# Nanobody substitutions at the interface with a nuclear transport factor 2 family protein

Target, a nuclear transport factor 2 family protein from Sphingomonadaceae: MSIEDNKRMALELLQASAVHDGEKFDALLHPEATYWVIGKPHLFSYGGEQTREQIVAYMSSPSIFPGGVESTIGDITAEDDRVAVEVETKGTLPDGRVYTNVYHYLMKFRDGKIIRVKEYLDTQSAAEFFSK

Starting nanobody (VHH): QVQLQESGGGLVQAGGSLRLSCAASGSVRRLILSGWYRQAPGKQRELLASIFDDGRTWYADSVKDRFTISRDNAKNTVYLQINSLKPEDTAVYYCNSLVESRSGQLKWYWGQGTQVTVSS

Folding the sequences together gives this model.
């Protein structure tokens, strides 16, 4: 797979994640894929390692953001079997509260699929927003 | 300042067809990746089909034999042909595009949706 194909798959994964399209998300992942989110679980409950089964189950469940999450794509950097993407997001809850965050995703590719995702974000903003 | 506008929805009898359109206007250089989604009452929004600027497509298993996505780059428009419609296809249909603006910014935009209602 080319570097351009890897970049396109990264964009597809990010969109599937933003709208919780579990079928599309699952289809992009390698059978042995793993997913990591920055943060220590005792400080940020979403932080840490996820198995393929755990993250696919999460992405197959309803999003708390009806209408999806707005996303702006920043720089995309790719080399060898890796793609890094900067993303800014904005999600609005049913009660009108707005969640924003900034992300850096590092994705690794194997056999034409995504085998590793590392998600970096502002954990303090996320923990404060979701702790109420 | 980019806007997406869906059209082509409406009331149709089971077995019928509709062609949905999604036109992008404003500061649009090109559409990188476009998709059609739907959301039925009480259900999650689901991706039905997507198309890249080079014409590569993807379809959800639930619709791949009945729906066809296409694009017209000259008009900055994406289409969804929806055939053999069933009552369970009743939903609001949304388009979503990753748009490169004339300034080079890449941002996802959503349309406001168009209602499709399939009667038996």
């Amino acid at each position: 797979m080319s570097i351009e194909d890897n970049k396109r798959m990264a964009l597809e994964l990010l969109q599937a994640s933003a709208v919780h399209d579990g079928e599309k998300f699952d289809a992009l992942l390698h059978p042995e894929a793993t997913y990591w989110v920055i943060g220590k679980p005792h400080l940020f409950s979403y932080g840490g390692e996820q198995t393929r089964e755990q993250i696919v189950a999460y992405m197959s469940s309803p999003s708390i953001f009806p209408g999806g999450v707005e996303s702006t794509i920043g720089d995309i950097t790719a080399e060898d079997d890796r793609v890094a993407v900067e993303v800014e997001t904005k999600g609005t809850l049913p009660d009108g509260r707005v969640y924003t965050n900034v992300y850096h995703y590092l994705m690794k590719f194997r056999d034409g699929k995504i085998i590793r995702v590392k998600e970096y974000l502002d954990t303090q903003s996320a923990a404060e927003f979701f702790s109420k | 300042q980019v806007q997406l506008q869906e059209s082509g929805g409406g009331l149709v009898q089971a077995g019928g067809s509709l062609r949905l359109s999604c036109a992008a206007s404003g500061s649009v250089r090109r559409l990188i990746l476009s998709g059609w989604y739907r959301q039925a009452p009480g259900k999650q929004r689901e991706l039905l089909a997507s198309i890249f600027d080079d014409g590569r497509t993807w379809y959800a298993d639930s619709v791949k034999d009945r729906f066809t996505i296409s694009r017209d780059n000259a008009k900055n428009t994406v289409y969804l042909q929806i055939n053999s419609l069933k009552p369970e296809d009743t939903a609001v249909y949304y388009c979503n595009s990753l748009v490169e603006s004339r300034s080079g910014q890449l941002k996802w935009y959503w349309g406001q949706g168009t209602q499709v209602t399939v009667s038996s």

The site on the target spans a helical surface, including Arg8, Leu11, Glu12, Gln15, Val19 and Lys24, and a strand running from Glu70 to Asp75. The nanobody's CDR2 and framework meet the helical surface, while CDR3 pairs with the strand and reaches target Leu11 and Gln15. Numbering is sequential along each chain and follows no antibody scheme.

All structures are predicted, and binding outcomes come from scoring their interfaces, not from measurement. Each mutant is made from the best design so far and compared with it.

## CDR1, CDR2 and CDR3 along the helical surface

The S50F/R56Q mutant is predicted to bind far worse than the starting design. In CDR2, Ser50 only grazes target Glu12, while Arg56 forms a salt bridge with target Asp5 and lies near the like charge of target Arg8. The mutant cannot be placed reliably on the target. Crowding by phenylalanine and loss of the salt bridge are both plausible causes, but their effects cannot be separated.

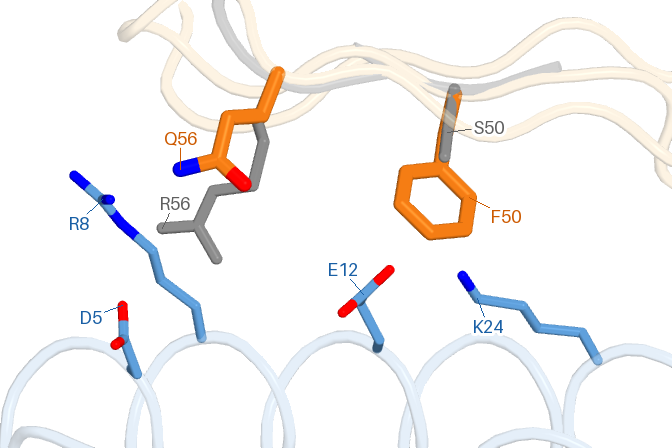
S50F/R56Q is laid onto the earlier design's pose, with old side chains in gray, new ones in orange, and target Asp5, Arg8, Glu12 and Lys24 in blue. In every panel, a dashed line is a polar contact in that particular model; only those that persist from model to model count as bonds in the text.

With L98M, the modelled interaction gets much weaker. Leu98 of CDR3 rests against target Leu11, whereas the methionine mutant has no dependable binding geometry. Both side chains are hydrophobic, which suggests that the shape of leucine matters.

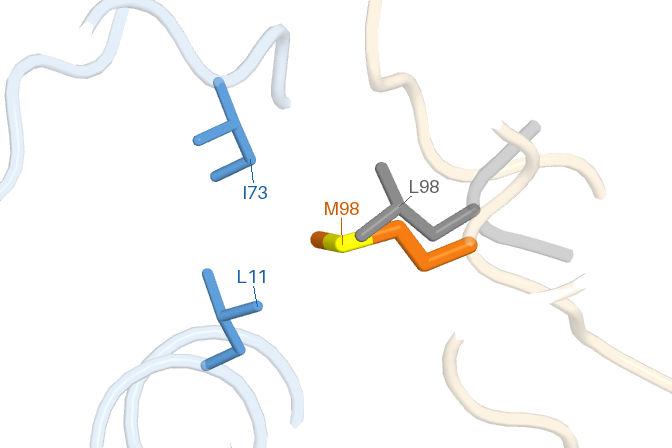
L98M is shown with target Leu11 and Ile73.

L33F/F52H is expected to reduce affinity sharply. Leu33 of CDR1 makes marginal contact with target Glu12, and Phe52 of CDR2 lies against target Arg8 and Glu12. The pair adds bulk at one position and polarity at the other, but the predicted complex is too uncertain to implicate either.

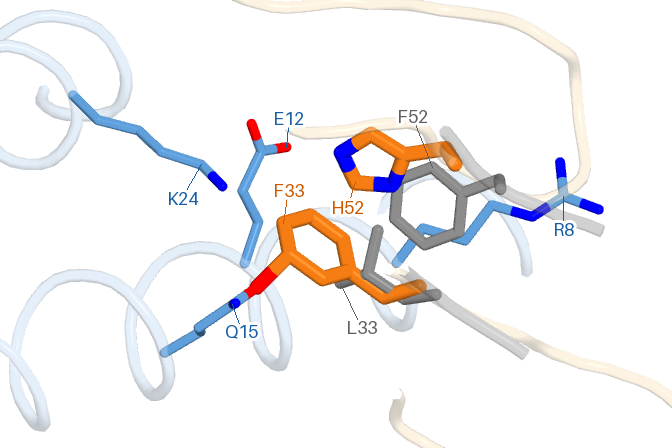
L33F/F52H is shown with target Arg8, Glu12, Gln15 and Lys24.

L33N is also far inferior by the score, again without a reliable pose. The light contact between binder Leu33 and target Glu12 does not explain so large a loss. Leucine may instead support the neighboring binder loops in a way that polar asparagine cannot.

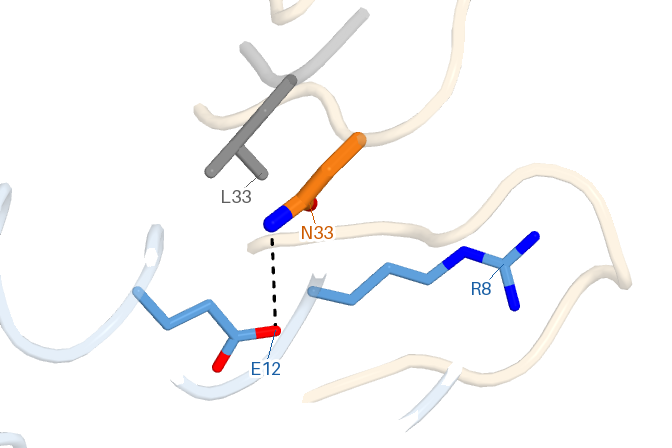
L33N is shown with target Arg8 and Glu12.

## CDR3 between helix and strand

W108F is predicted to bind far better and becomes the best design so far. Binder Trp108 contacts target Gln15, Ser71 and Ile73, and its backbone hydrogen-bonds to that of Ser71. Phenylalanine keeps the backbone bond and the packing against Gln15 and Ile73, but no longer leans on Ser71. Binder Asp53 also loses its salt bridge with target Arg8. These losses do not account for the gain, although the smaller ring may fit more easily between helix and strand.

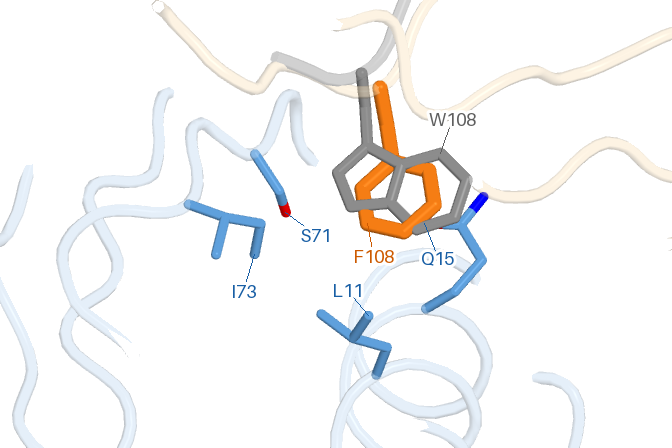
W108F is shown with target Leu11, Gln15, Ser71 and Ile73.

F108T, made in this new background, is expected to hurt greatly. Threonine retains the backbone pairing with target Ser71 and adds a hydrogen bond to that backbone, but gives up the packing against target Gln15 and Ile73. A salt bridge between binder Lys107 and target Glu70, present in the Phe108 design, also disappears. The added polar bond apparently cannot replace the ring.

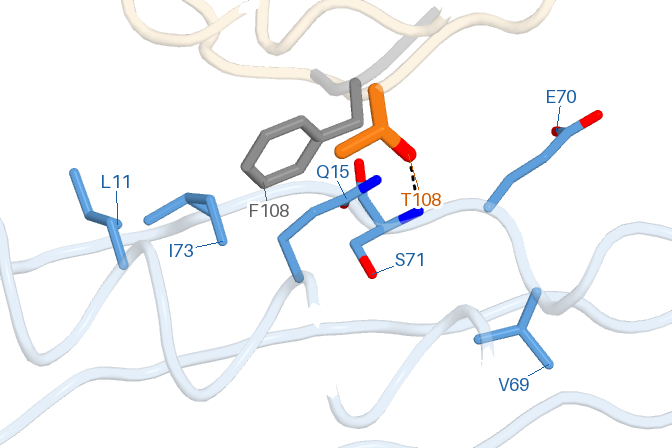
F108T is shown with target Leu11, Gln15, Val69, Glu70, Ser71 and Ile73.

## CDR2 and CDR3 across the site

F52Y is inferior by the score. Tyrosine preserves the ring's contacts with target Arg8 and Glu12 and adds a hydrogen bond to Glu12. Binder Ser50 also bonds to that glutamate, and binder Asp53 regains its salt bridge with target Arg8. The contacts alone do not explain the decline; the cost of removing water from polar groups may outweigh the new bonds.

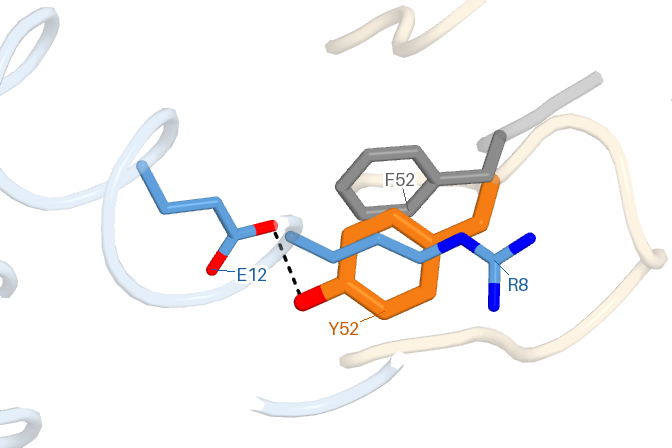
F52Y is shown with target Arg8 and Glu12.

The modelled interaction gets weaker with W58Y/Q105S. In CDR2, tyrosine lies against target Lys24 as tryptophan does. In CDR3, Gln105 contacts target Thr72, but the shorter serine finds no stable partner. That lost contact is a plausible cause, though neither substitution is tested alone.

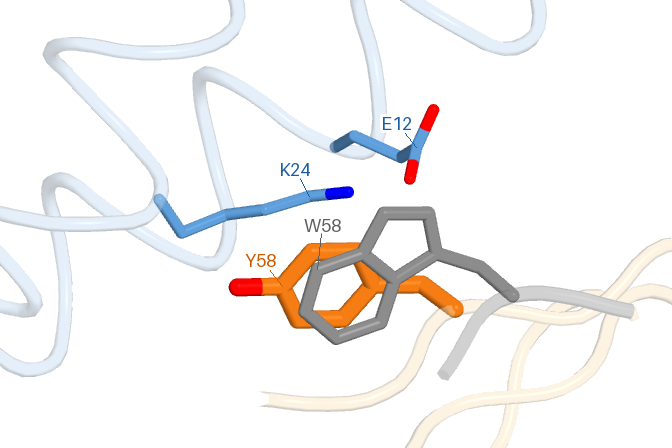
W58Y is shown with target Glu12 and Lys24.

D54S/F108K is predicted to bind much worse, and its placement on the target is uncertain. It removes both the Asp54 carboxylate that pairs with target Arg8 and the Phe108 ring that meets target Gln15 and Ile73. Either loss could contribute, as could putting a charged lysine beside the nonpolar Ile73.

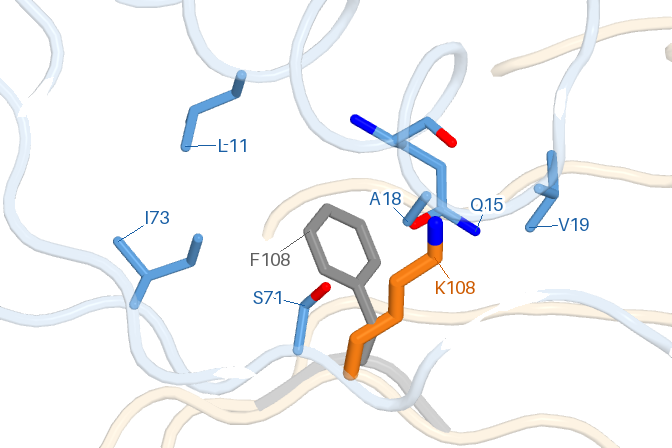
F108K is laid onto the earlier design's pose, with target Leu11, Gln15, Ala18, Val19, Ser71 and Ile73.

L98I is expected to reduce affinity substantially. Isoleucine still touches target Leu11, and binder Leu33, Tyr37 and Leu47 gain contacts with target Gln15, Val19 and Asp21, respectively. However, binder Lys107 loses its salt bridge with target Glu70. Branching closer to the backbone may shift how the nanobody sits, consistent with the shape preference suggested by L98M.

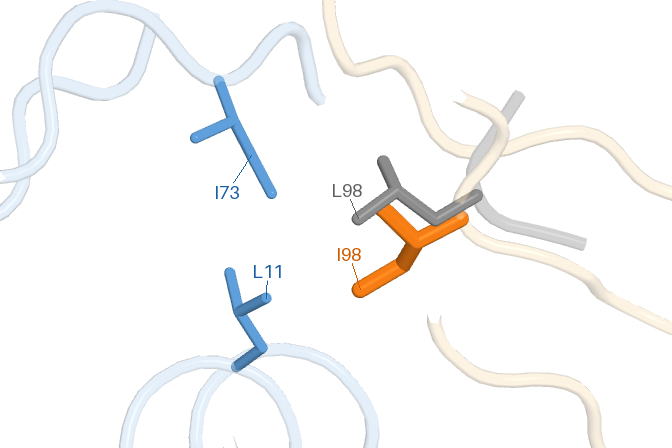
L98I is shown with target Leu11 and Ile73.

## CDR3 along the strand

L106Y is far inferior by the score. Like leucine, tyrosine pairs with the backbone of target Ile73 and rests against that residue. Elsewhere, binder Leu33 gains contact with target Leu11, and binder Tyr37 touches and hydrogen-bonds to target Gln15. No lost contact explains the result, but these changes suggest that the ring alters the overall fit.

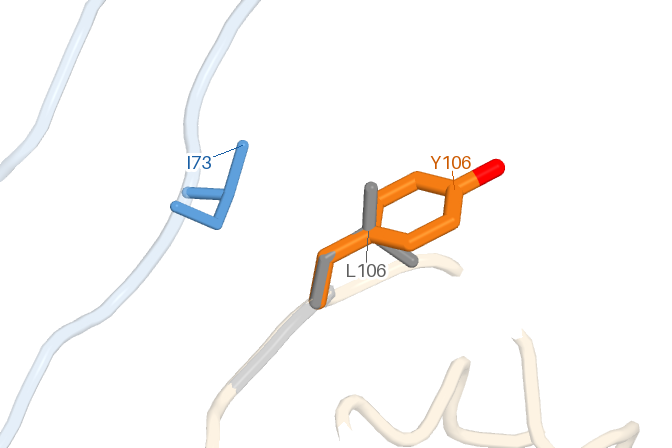
L106Y is shown with target Ile73.

L106F likewise makes the modelled interaction much weaker. The backbone bond to target Ile73 survives, but the side-chain packing does not. Binder Leu33 now meets target Gln15, while binder Tyr37 bonds to Gln15 and touches target Val19. With or without a hydroxyl, an aromatic ring seems poorly suited to this position.

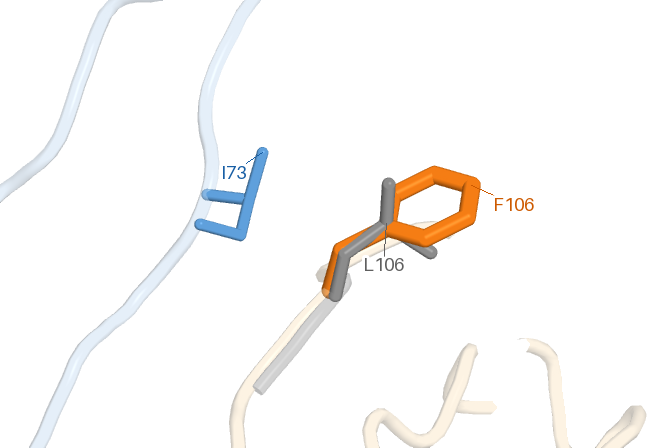
L106F is shown with target Ile73.

L106R is expected to enhance affinity and is carried forward with W108F. Arginine keeps the backbone pairing with target Ile73 and trades leucine's packing for a hydrogen bond to the backbone of target Gly74. Binder Leu98 also gains contact with target Ile73. A long, flexible hydrogen-bond donor may follow the strand better than leucine or a rigid ring.

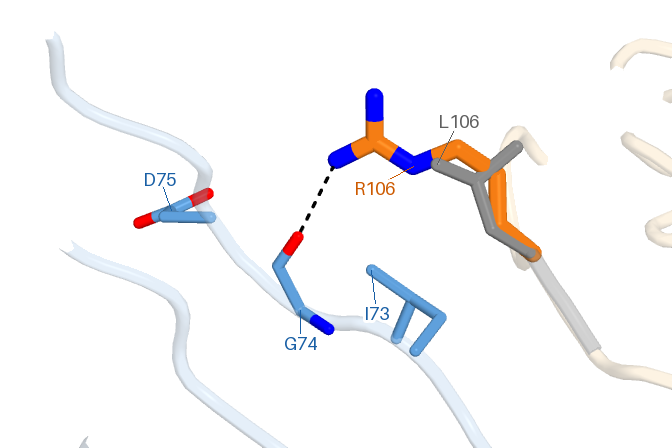
L106R is shown with target Ile73, Gly74 and Asp75.

K107I is predicted to bind worse than the L106R/W108F design. Isoleucine maintains contact with target Thr72 but cannot form lysine's salt bridge with target Glu70. Binder Gln105 also loses touch with Thr72, so both losses may contribute.

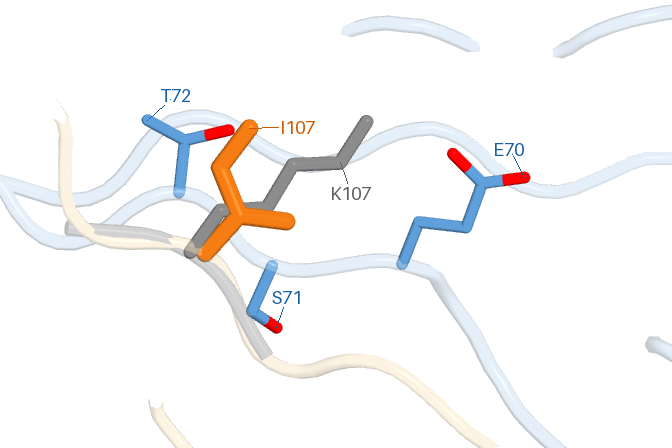
K107I is shown with target Glu70, Ser71 and Thr72.

K107R leaves predicted binding about the same, and lysine is retained. Arginine only brushes target Ser71 and Thr72 and lacks the bridge to target Glu70. Set beside K107I, this suggests that positive charge near the glutamate matters more than a particular salt bridge.

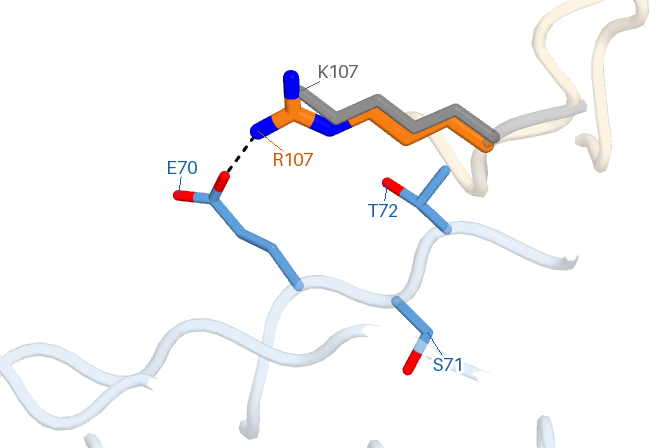
K107R is shown with target Glu70, Ser71 and Thr72.

## CDR2 near target Arg8 and Lys24

D54K is expected to hurt severely. Binder Asp54 forms a salt bridge with target Arg8, whereas lysine makes no persistent contact. The reversal removes an attraction and probably introduces repulsion.

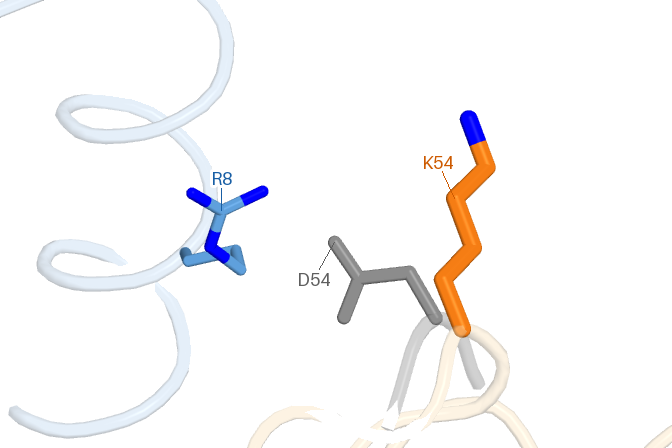
D54K is shown with target Arg8.

R56Y/W58Y is superior by the score and is kept. Binder Tyr56 gives up arginine's salt bridge with target Asp5, but removes the like charge beside target Arg8 and settles against that residue. Binder Tyr58 maintains contact with target Lys24, and binder Phe52 gains contact with target Leu11. Relief of repulsion is a reasonable explanation, although no mutant isolates either substitution.

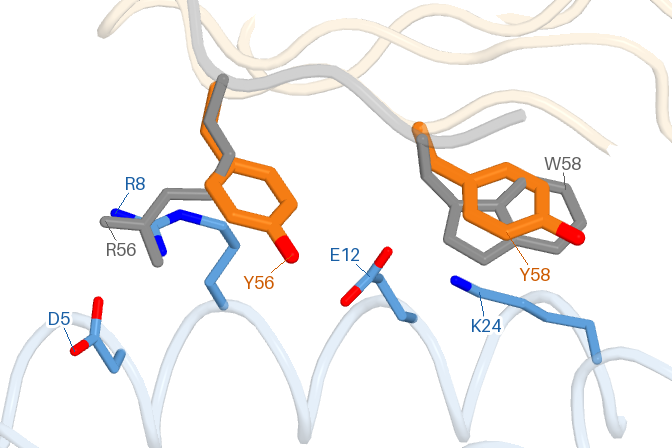
R56Y/W58Y is shown with target Asp5, Arg8, Glu12 and Lys24.

## The whole interface

The best design overall carries R56Y/W58Y/L106R/W108F. It is predicted to bind far better than the starting nanobody, and its interface is modelled with confidence.

Final sequence: QVQLQESGGGLVQAGGSLRLSCAASGSVRRLILSGWYRQAPGKQRELLASIFDDGYTYYADSVKDRFTISRDNAKNTVYLQINSLKPEDTAVYYCNSLVESRSGQRKFYWGQGTQVTVSS

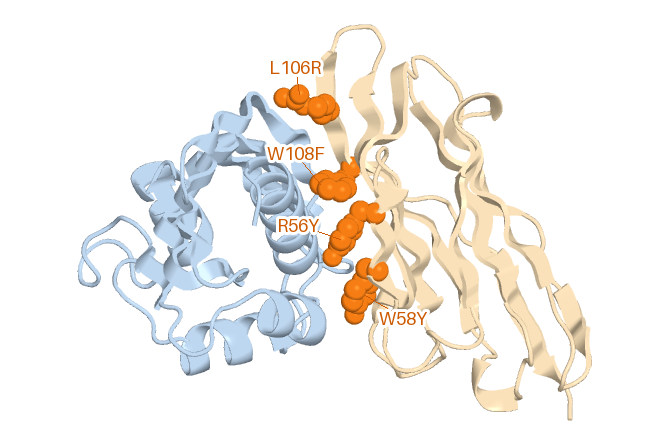
The final complex is shown with the target in pale blue, the binder in pale orange, and side chains that differ from the start as orange spheres.

Along the target strand, the predictions favor backbone pairing from binder positions 106 and 108 to target Ile73 and Ser71. Position 108 does best with phenylalanine against target Gln15 and Ile73, and position 106 with arginine reaching the target backbone. Position 107 favors a positive side chain near target Glu70, and position 98 favors leucine against target Leu11 and Ile73.

On the helical surface, the favored binder surrounds target Arg8 with acidic Asp54 and aromatic Phe52 and Tyr56, and keeps a ring at position 58 against target Lys24. It also retains Leu33 in CDR1 and Gln105 in CDR3. Binder Leu47, Asn96 and Trp110 contact target Lys24, Gln15 and Val19, respectively, but their preferences are untested.

The predictions disfavor positive charge at binder position 54, aromatic rings at 106, threonine at 108, isoleucine at 107 and asparagine at 33. Even the conservative replacements tried for Leu98 and Phe52 are expected to hurt, in some cases despite adding contacts.